Researcher: The target is a thiamine-binding protein domain-containing protein from Actinomycetota, possibly just one domain of it: MSRVRLEFTVEPFVDAQPGEHVLAAWRAVEGRGYTLSRGPFSSEAVVSAGEAPSLIQEVLRAALWGGATHVSFQVDVLDGDTP

The starting design is a 94-residue minibinder: SPEPVSPEEIEALVERLGEEAAKTASPRELRKFYILRYKMVKLPRDGALDGPAGQRQWLGYARSFIVFFEQNGVDPALVRRLREQLDAYERQVQ

Computed backbone of the complex, before any changes:
């Protein structure tokens, strides 16, 4: 198991212009070289399982300092990965 | 002339459109929709719509559902009606 799907929701939701709470969280993910995918409620990236805990911590810190009032995470282990 | 738009009427329309979106939406996206809808519905009961922060939070949930409905094949005329009701409600509160 070498990869996970890391999905996060950062509130408050804003219109087409993301606020600093969202931008800071996105920068944390992209600053590690991962590609973000955005849905109507959340952002997600496929990341290495080894990096996921520290990335979650960084996303949470960045979102809170950017003014988030709620942050949630969902982590799915991706099947088919082998060492 | 248009009558005032209530949060309850908007919430009912969101529930109706959510049932339609459920025919197409992935289980992951649909679970997120229902969690957020529950949070949205709770806000008026907690008095949050009396102030601007709660109003922004409530509107943020409702407008995020428009994107979800558009992506999941809900009738565009119904989505437009929801958008119009949200715009009207927003004008009512400021």
């Amino acid at each position: 198991m070498s990869r996970v799907r890391l999905e996060f929701t950062v509130e408050p939701f804003v219109d087409a212009q993301p606020g600093e709470h969202v931008l800071a969280a996105w920068r944390a993910v992209e600053g590690r070289g991962y590609t973000l995918s955005r849905g109507p409620f959340s952002s997600e990236a496929v990341v290495s399982a080894g990096e996921a805990p520290s990335l979650i911590q960084e996303v949470l810190r960045a979102a809170l300092w950017g003014g988030a009032t709620h942050v949630s995470f969902q982590v799915d282990v991706l099947d088919g990965d082998t060492p | 002339s248009p009558e005032p738009v209530s949060p309850e009427e908007i919430e009912a329309l969101v529930e109706r459109l959510g049932e339609e979106a459920a025919k197409t939406a992935s289980p992951r996206e649909l679970r997120k929709f229902y969690i957020l809808r529950y949070k949205m519905v709770k806000l008026p009961r907690d008095g949050a719509l009396d102030g601007p922060a709660g109003q922004r939070q409530w509107l943020g949930y409702a407008r995020s559902f428009i994107v979800f409905f558009e992506q999941n094949g809900v009738d565009p005329a119904l989505v437009r009606r929801l958008r119009e009701q949200l715009d009207a409600y927003e004008r009512q509160v400021q």

Where do they meet?

Modeller: The site spans the target's strand residues R5, E7, E11, E44, H70 and Q74 and its loop residues F13, V14, D15, P40, F41 and S42. The binder faces this mix of charged and hydrophobic groups mainly with helices 2 and 3. Every structure and outcome here is inferred by computation, not observed.

Researcher: True or false: E90R in the binder strengthens binding.

Modeller: True, predicted binding improves. E90, on helix 4, has no lasting contact with the target, whereas arginine forms a salt bridge with the target's D15. Offering that acidic residue a positive partner probably explains the gain. E90R enters the baseline.

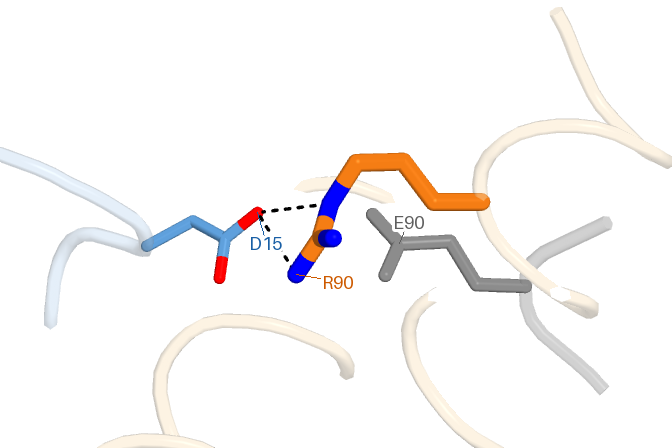
E90R near the target's D15, with the old side chain gray, the new one orange and target residues blue. In every panel, a dashed line is a polar contact in that particular model; the description keeps to bonds found in a majority of the models.

Researcher: How would you characterise F65N?

Modeller: Unfavourable: modelled binding suffers. F65, on helix 3, rests against the target's F41, which the smaller, polar asparagine only grazes. The binder's R28 also loses its salt bridge to the target's D76. The baseline stays.

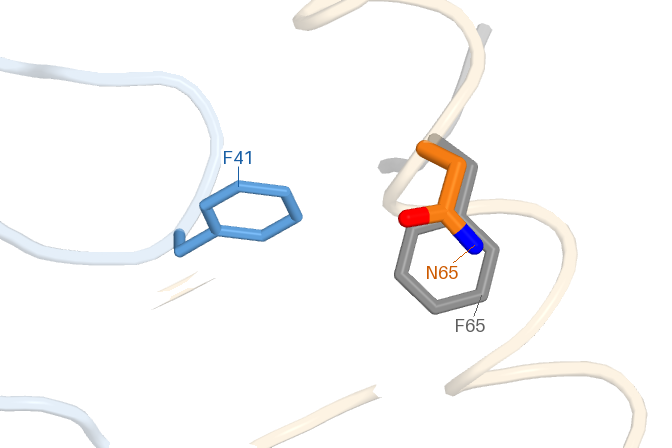
F65N beside the target's F41.

Researcher: Should I prioritize F33A+L59Q?

Modeller: No, predicted binding falls sharply. In the baseline, F33 on helix 2 lies against the target's F41, and L59 on helix 3 brushes the target's D15. The variant cannot be placed reliably. Losing the aromatic ring is a plausible cause, but this step doesn't separate the mutations.

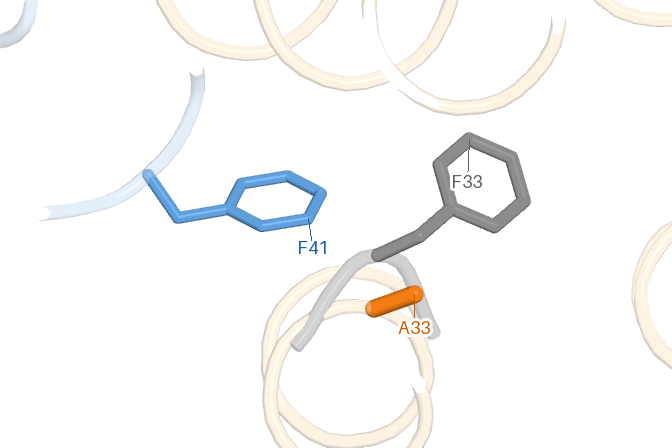
F33A beside the target's F41.

Researcher: Verdict on F65S?

Modeller: Detrimental, by prediction. Like asparagine, serine hardly reaches the target's F41, and the bridge from binder R28 to target D76 again disappears. Both results suggest that a small polar group cannot replace the broad hydrophobic surface of F65.

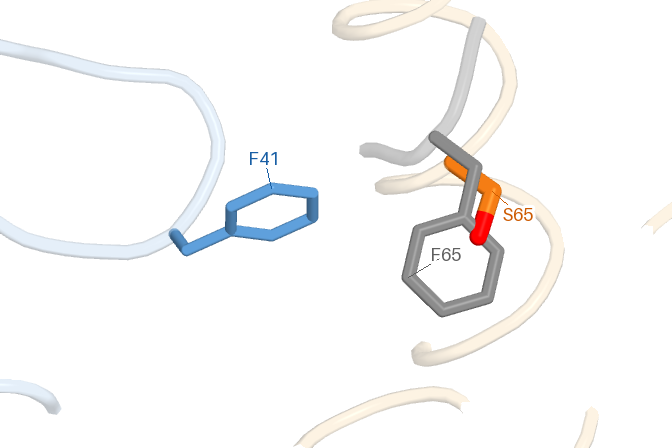
F65S next to the target's F41.

Researcher: Should G60A go into the affinity-maturation round?

Modeller: No, it is expected to undermine binding. G60, on helix 3, skims the target's F13, V14 and D15, while alanine presses against F13. More contact is no guarantee of a better fit: even a methyl group may crowd a helix lying this close to the loop.

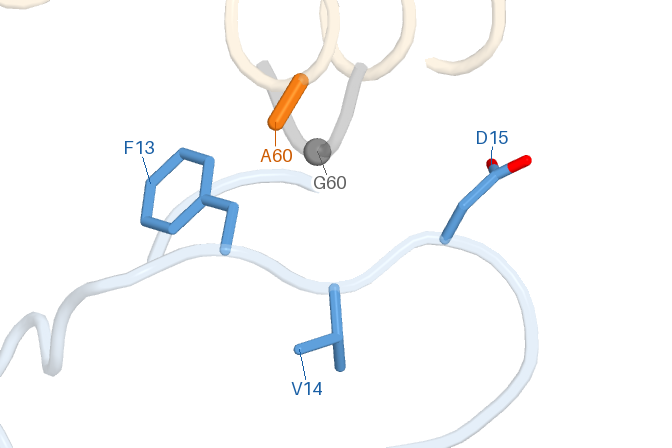
G60A with the target's F13, V14 and D15.

Researcher: True or false: L36V+S64A strengthens binding.

Modeller: True, computed binding improves. Position 36 on helix 2 and position 64 on helix 3 both contact the target's F13 and F41, before and after. Valine is more compact than leucine, and alanine sheds a hydroxyl and favours helices, so the pair may fit those rings better. Neither can be credited alone. Both join the baseline, although binder R63 loses a salt bridge to target D15.

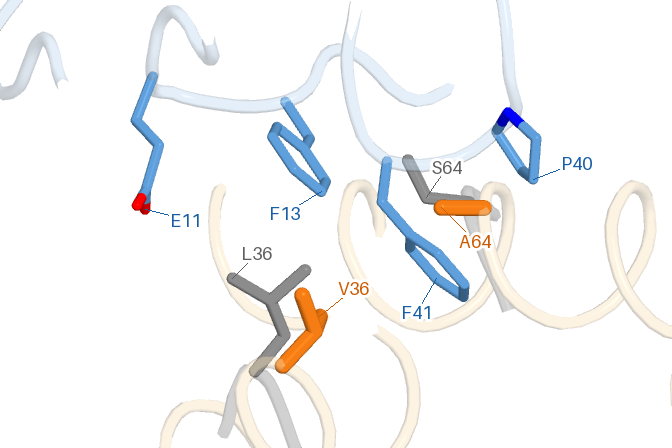
L36V+S64A with the target's E11, F13, P40 and F41.

Researcher: What is the effect of T24V?

Modeller: Neutral: predicted binding is about the same. Neither threonine nor valine at this helix 1 position keeps contact with the target, so the baseline retains T24.

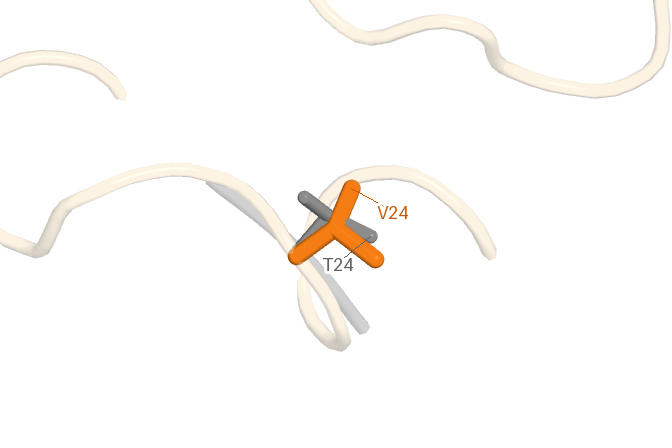
T24V, with no target residue near enough to draw.

Researcher: Does R28Y+G60W deserve priority?

Modeller: No, modelled binding drops steeply, and the variant has no dependable placement. R28, on helix 2, forms salt bridges with the target's E7 and E44, despite lying near the target's positive R5. Tyrosine lacks that charge, and tryptophan adds bulk where G60 skims the target's F13 loop. Either could be responsible.

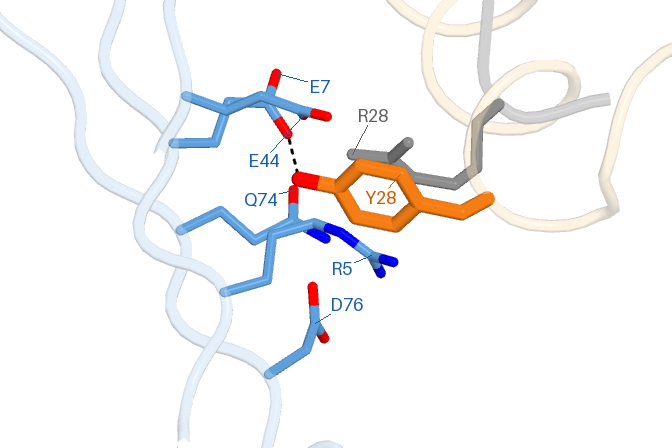
R28Y with the target's R5, E7, E44, Q74 and D76.

Researcher: Your verdict on F33Q+F68I?

Modeller: Strongly detrimental in the predictions. In the baseline, F33 meets the target's F41, and F68 on helix 3 covers the target's P40 and F41. How the variant sits is uncertain. Removing both rings probably dismantles the pocket around F41, though their shares are unknown.

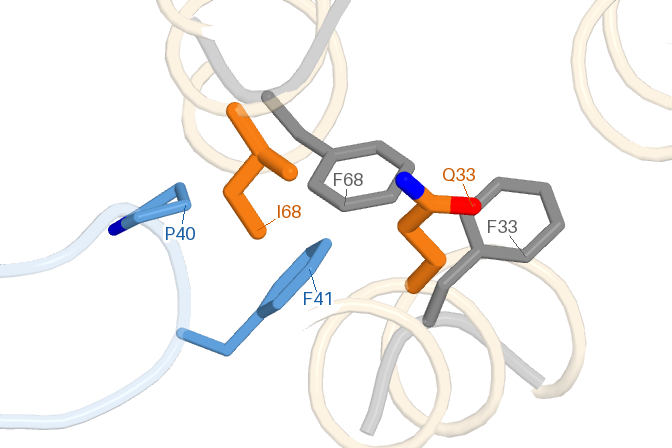
F33Q+F68I laid onto the earlier design's pose, with the target's P40 and F41.

Researcher: Is K39G+F68K one for affinity maturation?

Modeller: No, it is predicted to undermine binding severely. K39, on helix 2, forms a salt bridge with the target's E11, which glycine cannot. Lysine at 68 still touches the target's F41 but loses P40, and brings charge to a hydrophobic patch.

The wider interface shifts too. Binder F33, V36 and R63 lose contact with target F41, F13 and D15, respectively. Binder R28 and I35 now touch target Q74 and F13, and binder R56 makes a backbone hydrogen bond with target D15, apparently without compensating.

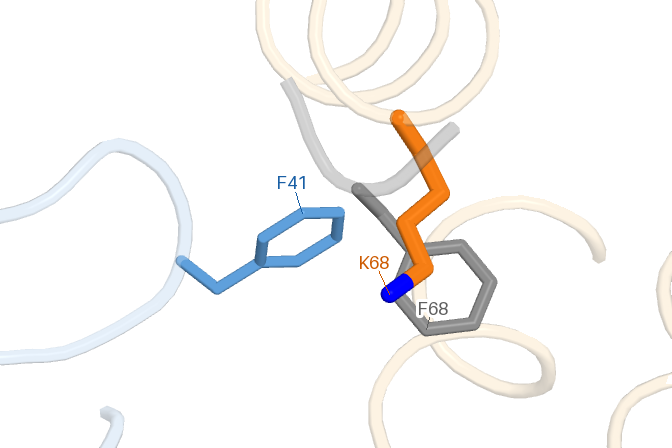
F68K and the target's F41, with the old binder laid onto the new pose.

Researcher: True or false: L59W+F68V strengthens binding.

Modeller: False; predicted binding is far weaker, with no trustworthy arrangement of the complex. Baseline L59 lies against the target's D15, where tryptophan may be too bulky, and valine offers much less surface than F68 for the target's P40 and F41. Every replacement of F68 so far fares badly, but always alongside another mutation.

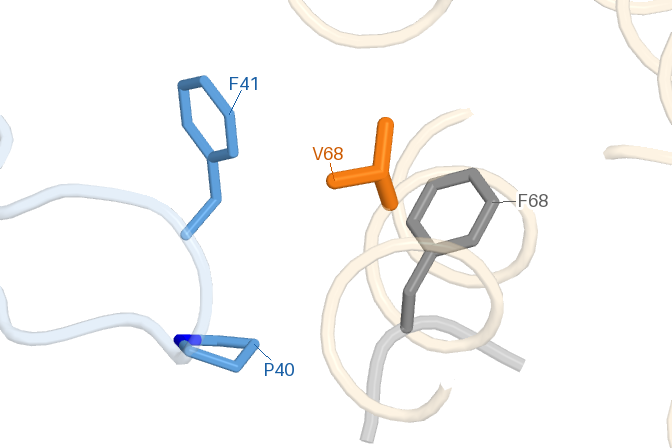
F68V with the target's P40 and F41.

Researcher: Characterise the effect of Y61L.

Modeller: Unfavourable: computed binding weakens. Y61, on helix 3, lies against the target's E11 and F13 and hydrogen-bonds to E11. Leucine keeps only the F13 contact. Binder Q57 now touches target P12 and binder R63 regains its bridge to target D15, but these seem not to make up for a residue that serves both a polar and an aromatic neighbour.

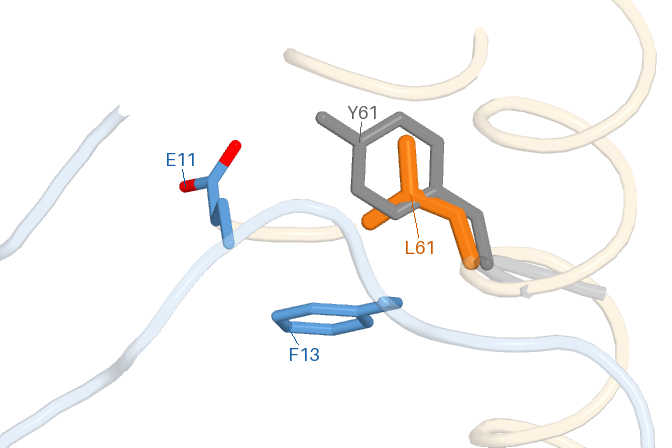
Y61L with the target's E11 and F13.

Researcher: Should I prioritize Y38A+R83E?

Modeller: Yes, predicted binding rises. Neither position 38 on helix 2 nor position 83 on helix 4 holds any contact with the target, before or after. Binder R63 recovers its salt bridge with target D15, which may help, but the contacts don't explain how either mutation acts. Both go into the baseline.

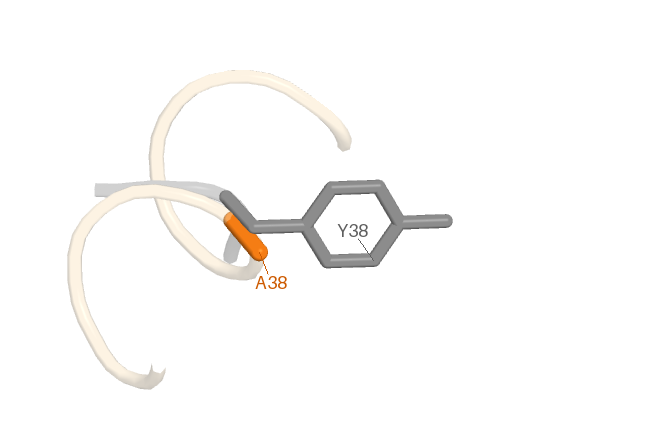
Y38A, with no target residue within drawing range.

Researcher: Verdict on R90A?

Modeller: Highly detrimental, as modelled. Alanine gives up the salt bridge to the target's D15, and binder L59 loses its contact with D15 too. Since arginine outperforms both glutamate and alanine here, its benefit probably comes from supplying a positive partner, beyond simply removing a negative charge.

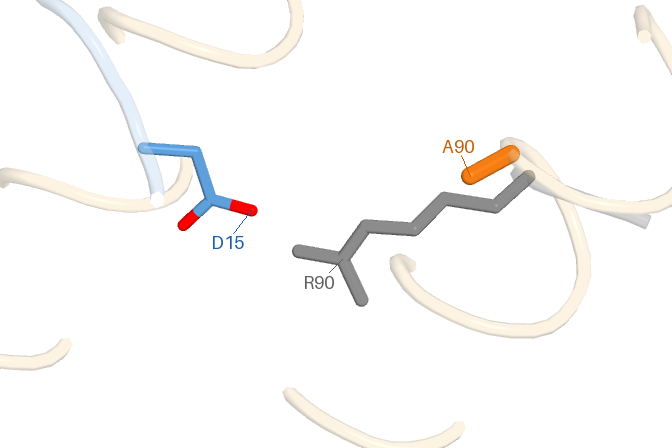
R90A near the target's D15.

Researcher: Should K32R+G60W go into affinity maturation?

Modeller: No, expected binding is much worse. K32, on helix 2, touches the target's E7 and F41, forms a salt bridge with E7 and hydrogen-bonds to the target's S42. Arginine keeps the E7 and F41 interactions and reaches the target's T9, but drops the S42 bond.

Tryptophan at 60 presses on the target's P12 and F13, while binder L59 and A64 lose target D15 and F13, respectively. Crowding would fit the earlier G60 results, though K32R may contribute.

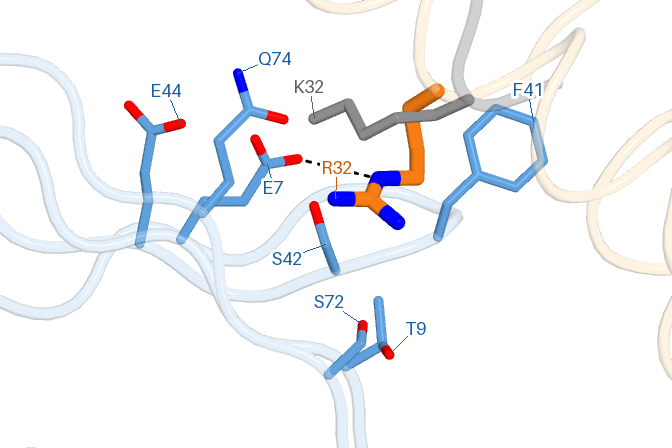
K32R with the target's E7, T9, F41, S42, E44, S72 and Q74.

Researcher: True or false: E20A+A48R strengthens binding.

Modeller: False; predicted binding is essentially unchanged. Position 20 on helix 1 and position 48 in a loop stay clear of the target. Binder R28 no longer rests against target R5, with no evident cost. The baseline stays.

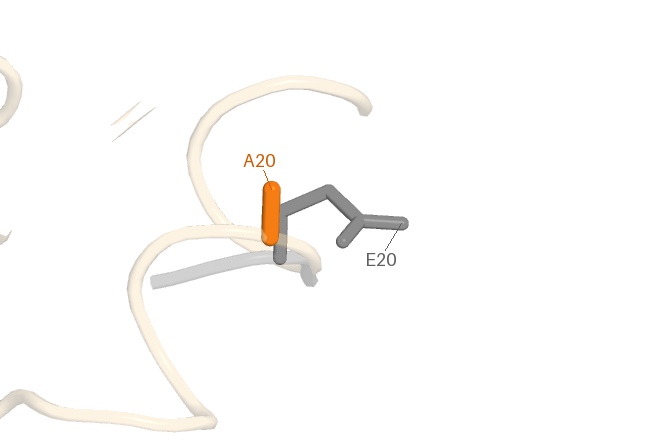
E20A, with no target residue close enough to show.

Researcher: Which design comes out best overall?

Modeller: The one carrying L36V+Y38A+S64A+R83E+E90R. It is predicted to bind far better than the start, with a confidently modelled interface: SPEPVSPEEIEALVERLGEEAAKTASPRELRKFYIVRAKMVKLPRDGALDGPAGQRQWLGYARAFIVFFEQNGVDPALVRRLEEQLDAYRRQVQ

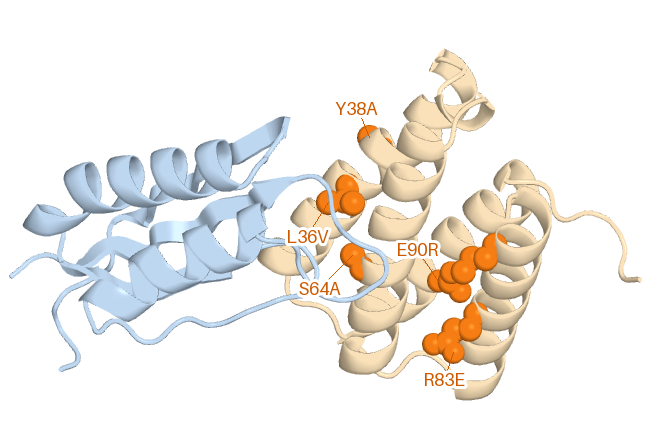
The whole final complex, with the target pale blue, the binder pale orange and side chains that differ from the start as orange spheres.

Researcher: So what does this target want from a binder?

Modeller: The predictions favour a hydrophobic cradle for the target's F13, P40 and F41. Binder F33, F65 and F68 supply aromatic rings, V67 meets P40, and the compact pair V36 and A64 fits against both target phenylalanines. The evidence for F65 is direct, while that for F33 and F68 comes from paired mutations.

Around that core, they favour partners for the target's acidic residues. Binder R90 and R63 bridge to target D15, with R90 the best supported. Binder K39 and Y61 engage target E11, Y61 offering both a hydroxyl and a ring. Binder R28 and K32 pair with target E7, and R28 also with E44. Binder K32 and R31 add hydrogen bonds to target S42 and Q74, respectively.

They disfavour small polar residues at binder position 65, leucine at 61, and alanine or glutamate at 90. Glycine is the preferred choice at 60, where even alanine lowers predicted binding. Extra contacts or positive charges are not enough in themselves: the predictions favour a close fit around the target's aromatic rings, with each charge within reach of a partner.